# Mutations in a minibinder against UPF0201 protein EYP68_01055

The target is UPF0201 protein EYP68_01055 from a Thermoproteota archaeon.

Target sequence: MSEDRFEVEVETPLYPTESKDAVIRAILNIVPAEIEEIKMIEGNPPLLLLKKRGHEALMKIHHLLRRERILDTARDMLIFSMKRSGMMTLLLHKQAAYLGELRLCTSEEESPLGAIKVRLTFKGDVSLFLDWLTPKTVSGRVQKEVKISELIESKISEGYS

Starting binder: MTKEEKIKKAKELFEIFKEMLGGEYNAPFDLDSIEENPEEFIEGMEELFKRNKKRFEEWKKRKKQ

All structures and binding effects here are computed predictions, not laboratory measurements.

## Mutant 1

Q: The binder's Leu21, in helix 1, packs against the target's Pro112. Does valine in place of Leu21 enhance binding?

A: No, predicted binding is essentially unaltered. Valine still reaches Pro112, so a smaller hydrophobic side chain seems sufficient. The starting design remains the incumbent, the best so far.

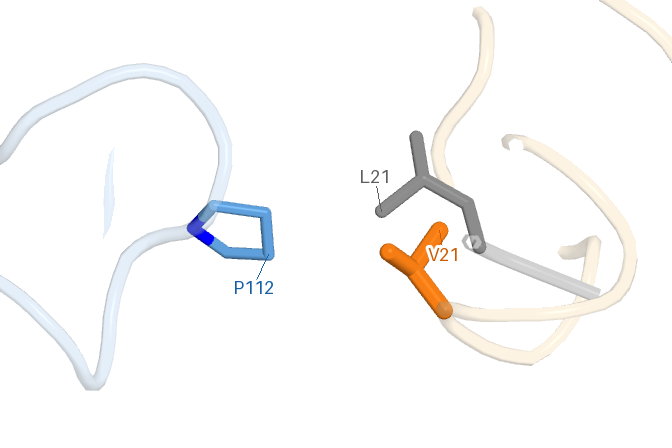
Valine (orange) in place of Leu21 (gray), beside the target's Pro112 (blue). The close-ups each come from a single predicted structure, whose polar contacts are dashed; the description keeps to bonds found in a majority of the models.

## Mutant 2

Q: In helix 4, the binder's Asn52 touches the target's Pro112 and hydrogen-bonds to its backbone. Should I worry about aspartate in place of Asn52?

A: Yes, binding is predicted to worsen sharply, and the mutation is dropped. The binder has no reliable modelled placement on the target. Asparagine's amide can donate a hydrogen bond to a backbone carbonyl, and aspartate's inability to do so probably explains the loss.

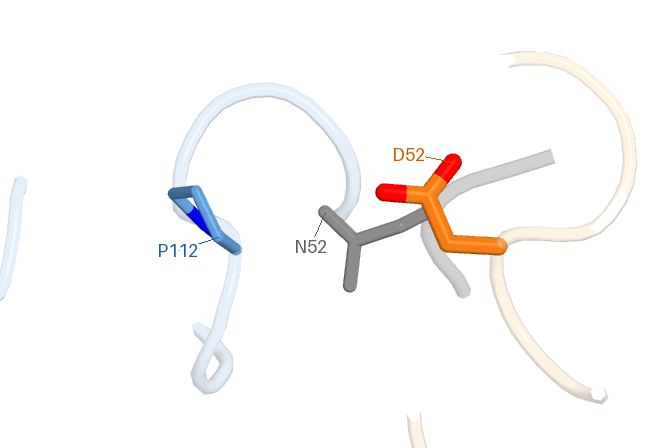
Aspartate in place of Asn52, with the target's Pro112.

## Mutant 3

Q: The binder's Pro28, in helix 2, rests against the target's Ala22 and Tyr98. Should I expect leucine in place of Pro28 to leave binding intact, or change it?

A: Expect a change for the better, making this the new incumbent. Leucine keeps both contacts, adds the target's Lys94, Gln95 and Leu113, and forms a backbone-to-backbone hydrogen bond with its Ser19. Leucine likely fills this site more fully, and it supplies the backbone NH that proline lacks.

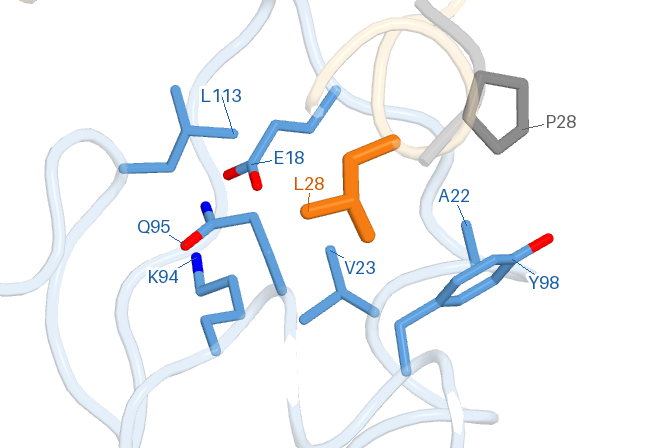
Leucine in place of Pro28, among the target's Ala22, Lys94, Gln95, Tyr98 and Leu113.

## Mutant 4

Q: The binder's Phe41, in helix 4, lies against the target's Thr17. If we introduced tyrosine in place of Phe41, should the binder improve?

A: No, expect no meaningful change. The ring still meets Thr17, and the added hydroxyl finds no hydrogen-bond partner on the target. The incumbent keeps phenylalanine.

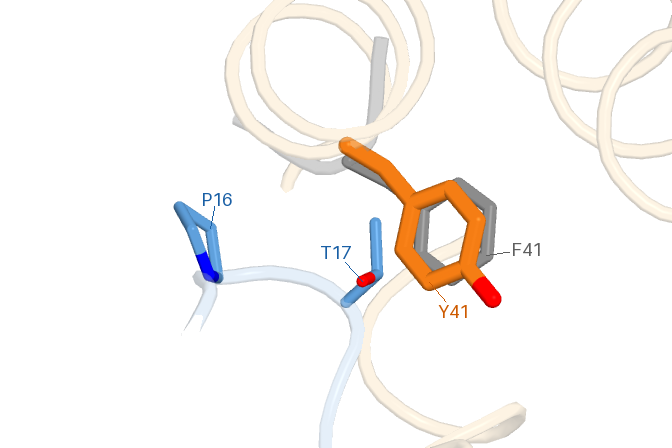
Tyrosine in place of Phe41, near the target's Pro16 and Thr17.

## Mutant 5

Q: Back at the binder's contact with the target's Pro112, what impact does lysine in place of Leu21 have on binding strength?

A: Predicted strength falls steeply, so leucine stays. Lysine still touches Pro112, so lost contact is not the explanation. Since valine is tolerated, the likely cost is putting a charge into a hydrophobic spot.

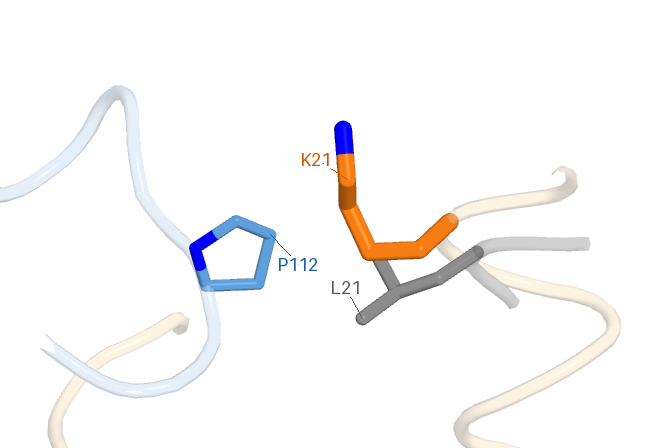
Lysine in place of Leu21, beside the target's Pro112.

## Mutant 6

Q: In helix 2, the binder's Tyr25 contacts the target's His93, Gln95, Pro112 and Leu113. Does asparagine in place of Tyr25 enhance binding?

A: No, modelled binding is about the same, and the incumbent stands. Asparagine gives up that packing and makes a hydrogen bond from its backbone to Gln95. Either this compensates, or the ring contributes less than its broad reach suggests.

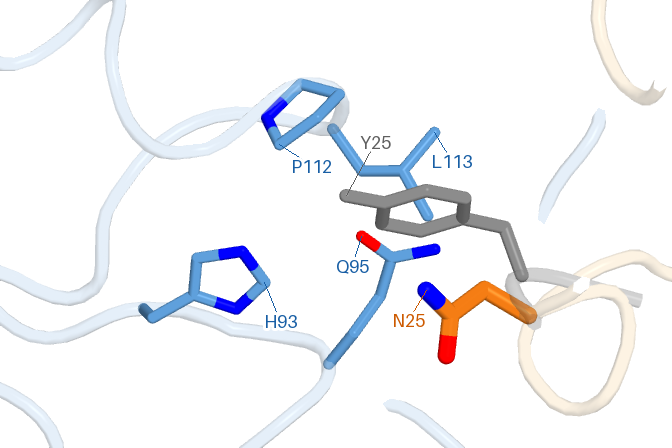
Asparagine in place of Tyr25, with the target's His93, Gln95, Pro112 and Leu113.

## Mutant 7

Q: Should I worry that phenylalanine in place of the binder's Tyr25 might spoil binding at those same target residues?

A: No, it is predicted to leave binding alone, and tyrosine stays. Phenylalanine packs only against the target's Gln95. Together with the asparagine result, this suggests that neither the hydroxyl nor the ring is essential.

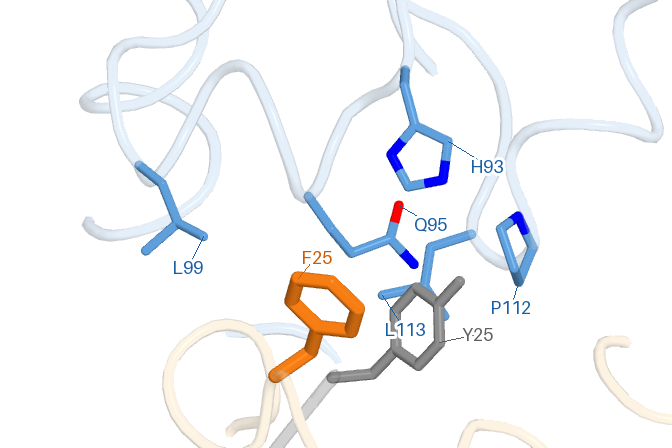
Phenylalanine in place of Tyr25, near the target's His93, Gln95, Leu99, Pro112 and Leu113.

## Mutant 8

Q: The binder's loop residue Asp30 touches the target's Ser19 and makes a backbone-to-backbone hydrogen bond with its Thr17. Should lysine in place of Asp30 leave binding intact, or change it?

A: Expect it to stay intact, with no new incumbent. Lysine retains the backbone bond, packs against the target's Thr17 and Glu18, and hydrogen-bonds to the backbone of its Pro16. The charge reversal may be tolerated because the bond to Thr17 needs no particular side chain.

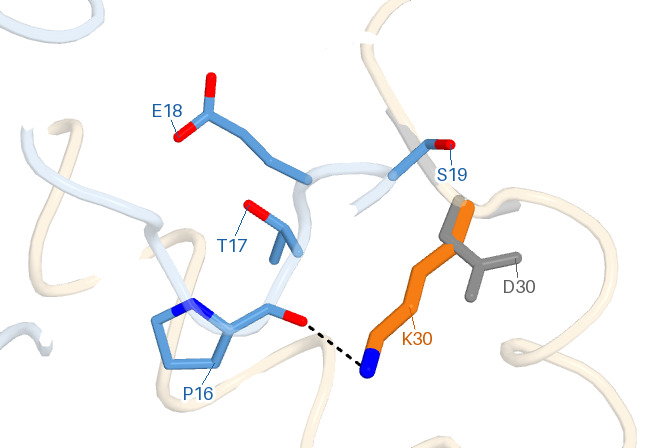
Lysine in place of Asp30, alongside the target's Pro16, Thr17, Glu18 and Ser19.

## Mutant 9

Q: The binder's Leu48, in helix 4, packs against the target's Tyr15 and Leu113. If we introduced lysine in place of Leu48, should the binder improve?

A: No, expect a large decline, so leucine is retained. Lysine keeps Leu113, reaches the target's Thr17 and forms a salt bridge with its Glu18, but loses Tyr15. The ion pair apparently cannot make up for leucine's hydrophobic fit.

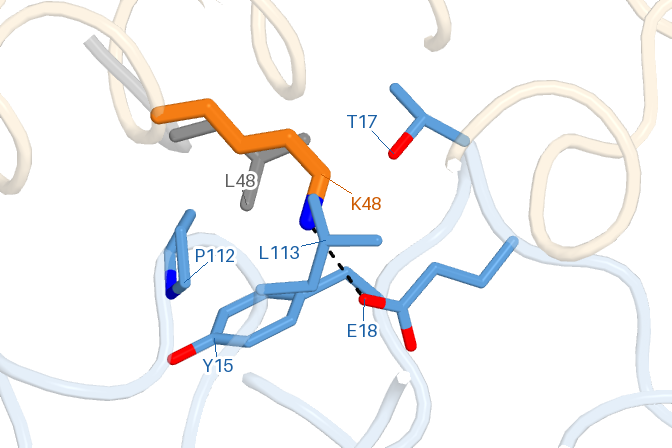
Lysine in place of Leu48, among the target's Tyr15, Thr17, Glu18 and Leu113.

## Mutant 10

Q: With Leu28 now in the binder, its Asn52 still hydrogen-bonds to the backbone of the target's Pro112. What impact does aspartate in place of Asn52 have here?

A: Predicted binding strength again drops sharply, and the mutation is discarded. Aspartate holds no lasting target contact, and the binder's Arg51 loses its bond to the backbone of the target's Glu108. The repeat strengthens the inference that this position needs a hydrogen-bond donor.

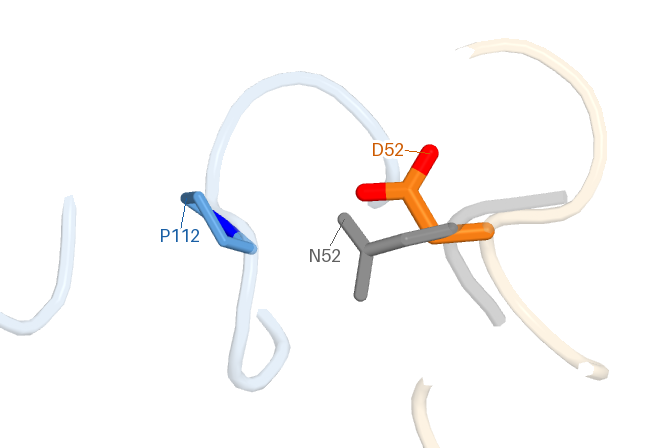
Aspartate in place of Asn52, shown with the target's Pro112.

## Mutant 11

Q: The binder's Leu28 sits among the target's Ala22, Lys94, Gln95, Tyr98 and Leu113, with a backbone bond to its Ser19. Does phenylalanine in place of Leu28 enhance binding?

A: No, it reduces predicted binding, so leucine stays. Phenylalanine keeps all those contacts and adds the target's Val23. The contacts do not explain the decline, though the rigid ring may be too bulky for the site.

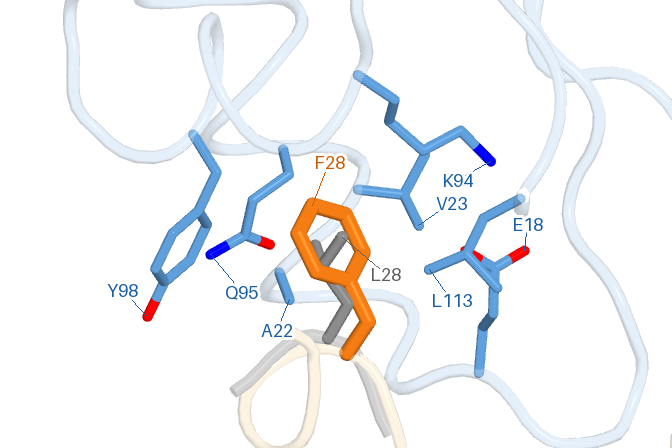
Phenylalanine in place of Leu28, among the target's Ala22, Val23, Lys94, Gln95, Tyr98 and Leu113.

## Mutant 12

Q: In helix 4, the binder's Arg51 hydrogen-bonds to the target backbone at Glu108, Ser111 and Pro112, and touches Glu108 and Gly114. Should I worry about tyrosine in place of Arg51?

A: No, modelled binding hardly moves, and the incumbent keeps arginine. Tyrosine bonds to the target backbone at Glu108, Glu109 and Ser111 and packs against Glu109, Pro112 and Gly114. Reach and hydrogen bonding seem to matter more here than positive charge.

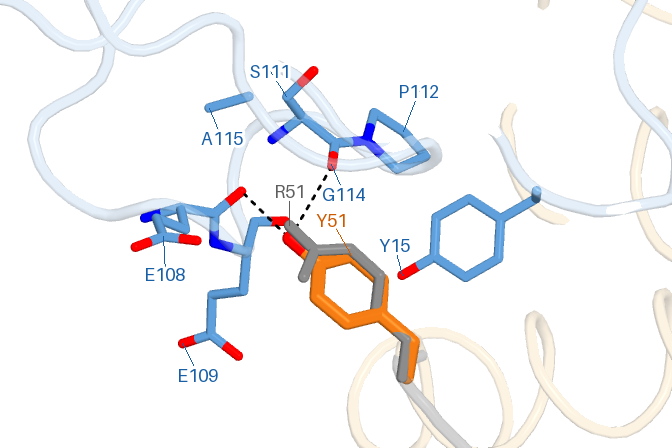
Tyrosine in place of Arg51, near the target's Glu108, Glu109, Ser111, Pro112 and Gly114.

## Mutant 13

Q: The binder's Asp30 lies against the target's Ser19 and bonds to its Thr17 through the backbone. Should leucine in place of Asp30 leave binding intact, or change it?

A: Expect a change for the worse, so aspartate stays. Both contacts survive, leaving no visible cause. Since aspartate and lysine fare alike, this loop position may prefer a polar side chain that interacts well with water.

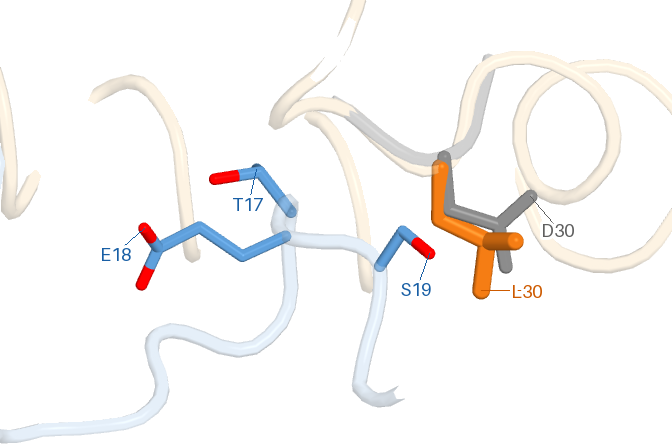
Leucine in place of Asp30, alongside the target's Thr17, Glu18 and Ser19.

## Mutant 14

Q: The binder's Glu47, in helix 4, rests on the target's Tyr15. If we introduced glutamine in place of Glu47, should the binder improve?

A: Yes, improvement is expected, and this mutant becomes the incumbent. Glutamine keeps the Tyr15 contact and adds a hydrogen bond to the target's Asn44. The gain may come from that bond, from removing a negative charge, or from both.

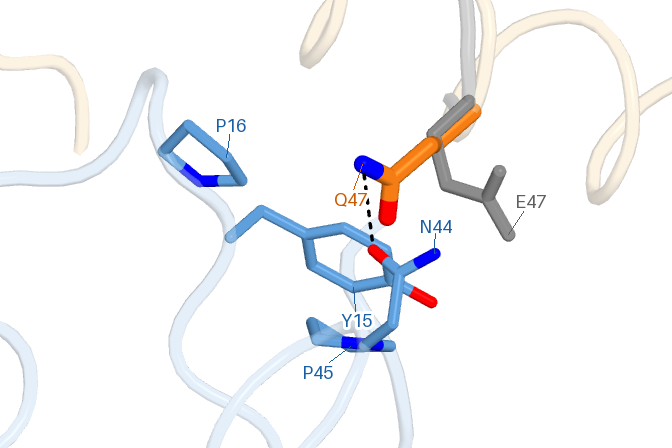
Glutamine in place of Glu47, near the target's Tyr15 and Asn44.

## Mutant 15

Q: The binder's Glu40, in helix 4, only grazes the target's Pro16. What impact does lysine in place of Glu40 have?

A: Predicted binding strength is largely unaffected, and glutamate stays. Lysine packs against Pro16, but the position is probably too peripheral for that contact or its charge to matter.

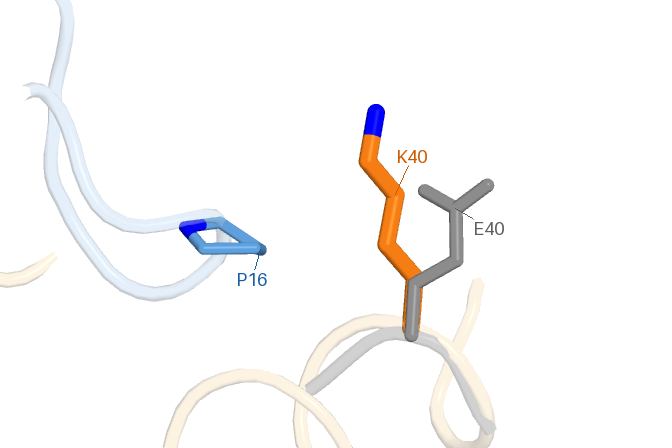
Lysine in place of Glu40, beside the target's Pro16.

## Mutant 16

Q: The binder's loop residue Phe29 contacts the target's Thr17 and Leu113. Does leucine in place of Phe29 enhance binding?

A: Yes, it enhances predicted binding and joins Leu28 and Gln47 in the incumbent. Leucine keeps Thr17 but loses Leu113, so added contact cannot account for the gain. Perhaps the smaller side chain lets the loop settle more comfortably.

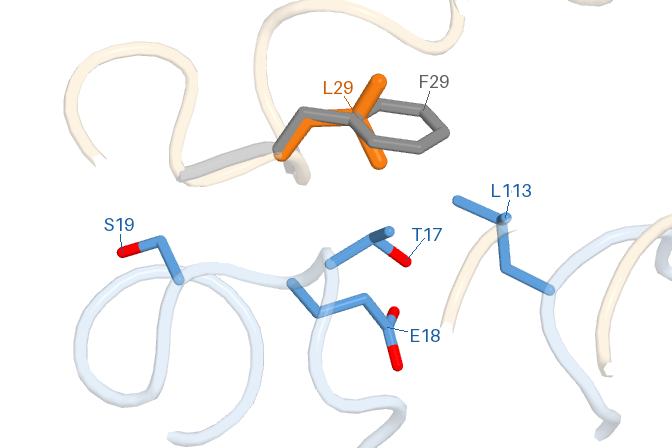
Leucine in place of Phe29, near the target's Thr17 and Leu113.

## Mutant 17

Q: The binder now carries Gln47 and Leu29, and its Phe41 still meets the target's Thr17. Should I worry about tyrosine in place of Phe41?

A: Yes, this time binding is predicted to worsen, so phenylalanine stays. Tyrosine keeps Thr17 and nearby binder residues gain contacts, but the binder's Arg51 stops packing against the target's Tyr15 and Gly114. That shift may be the cost. A mutation that is neutral in one design need not be neutral in the next.

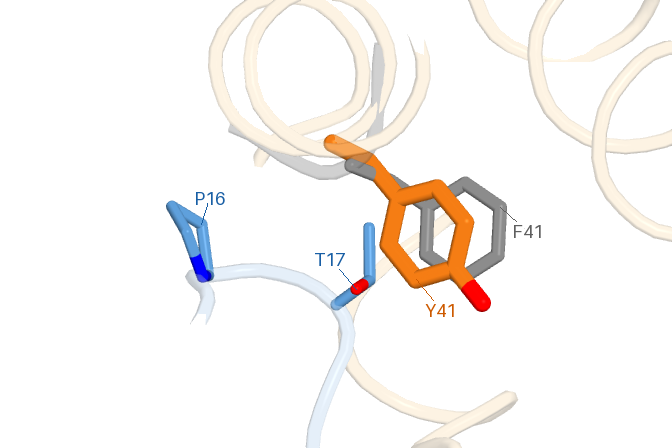
Tyrosine in place of Phe41, with the target's Pro16 and Thr17.

## Mutant 18

Q: The binder's Ala27, in helix 2, packs against the target's Tyr98. Should glycine in place of Ala27 leave binding intact, or change it?

A: Expect a change, much for the worse, so alanine stays. Glycine scarcely reaches Tyr98. The binder's Tyr25 also lets go of the target's His93 and Gln95, while the binder's Asn26 moves onto Gln95 and Leu99. Removing the methyl group probably both sacrifices packing and loosens the helix.

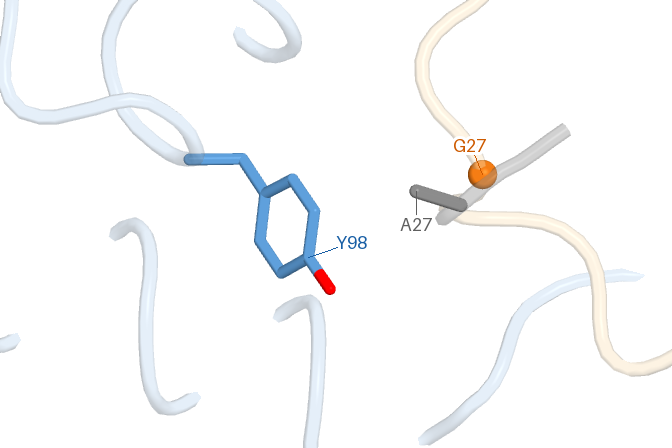
Glycine in place of Ala27, beside the target's Tyr98.

## Mutant 19

Q: The binder's Leu48 still packs against the target's Tyr15 and Leu113. If we introduced methionine in place of Leu48, should the binder improve?

A: No, expect a steep decline, and the incumbent stands. Methionine keeps both contacts and extends to the target's Thr17 and Glu18, while the binder's Arg51 loses Tyr15. Lysine, also long and unbranched, fares poorly too, so the site seems to need leucine's compact shape as well as its hydrophobicity.

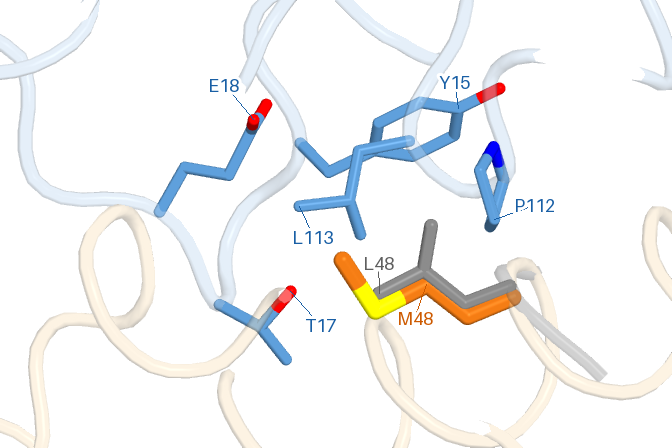
Methionine in place of Leu48, among the target's Tyr15, Thr17, Glu18 and Leu113.

## What the target wants

The best design has leucine in place of Pro28, leucine in place of Phe29 and glutamine in place of Glu47. It is predicted to bind far better than the start, with a confidently modelled interface.

Final binder: MTKEEKIKKAKELFEIFKEMLGGEYNALLDLDSIEENPEEFIEGMEQLFKRNKKRFEEWKKRKKQ

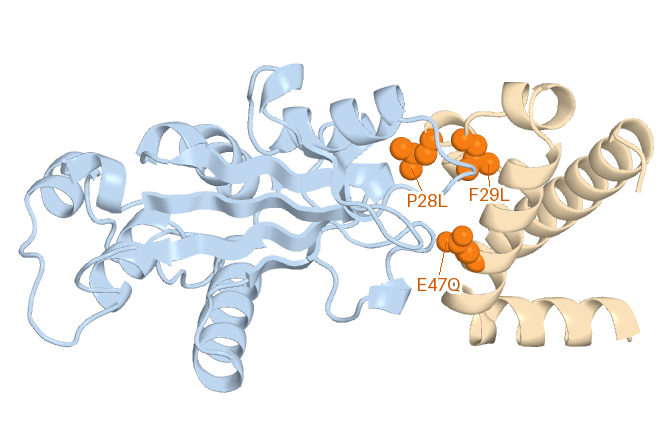
The final complex, with the target pale blue, the binder pale orange and the changed side chains as orange spheres.

The predictions favor well-fitted hydrophobic side chains: binder Leu28 amid the target's Ala22, Tyr98 and Leu113, binder Ala27 against its Tyr98, and binder Leu48 against its Tyr15 and Leu113. Leucine or valine suits binder position 21, facing the target's Pro112, while Leu29 and Phe41 cover the target's Thr17.

They also favor hydrogen bonds to the target backbone, from the main chain of binder residues 28 and 30, from Asn52, and from arginine or tyrosine at 51. The binder's Gln47 adds a bond to the target's Asn44. Binder positions 25 and 40 tolerate the changes tried.

In the binder, the predictions argue most strongly against aspartate at 52, glycine at 27, lysine at 21, and lysine or methionine at 48. They also disfavor phenylalanine at 28, leucine at 30 and, in the final design, tyrosine at 41. Touching more of this target does not by itself improve predicted binding.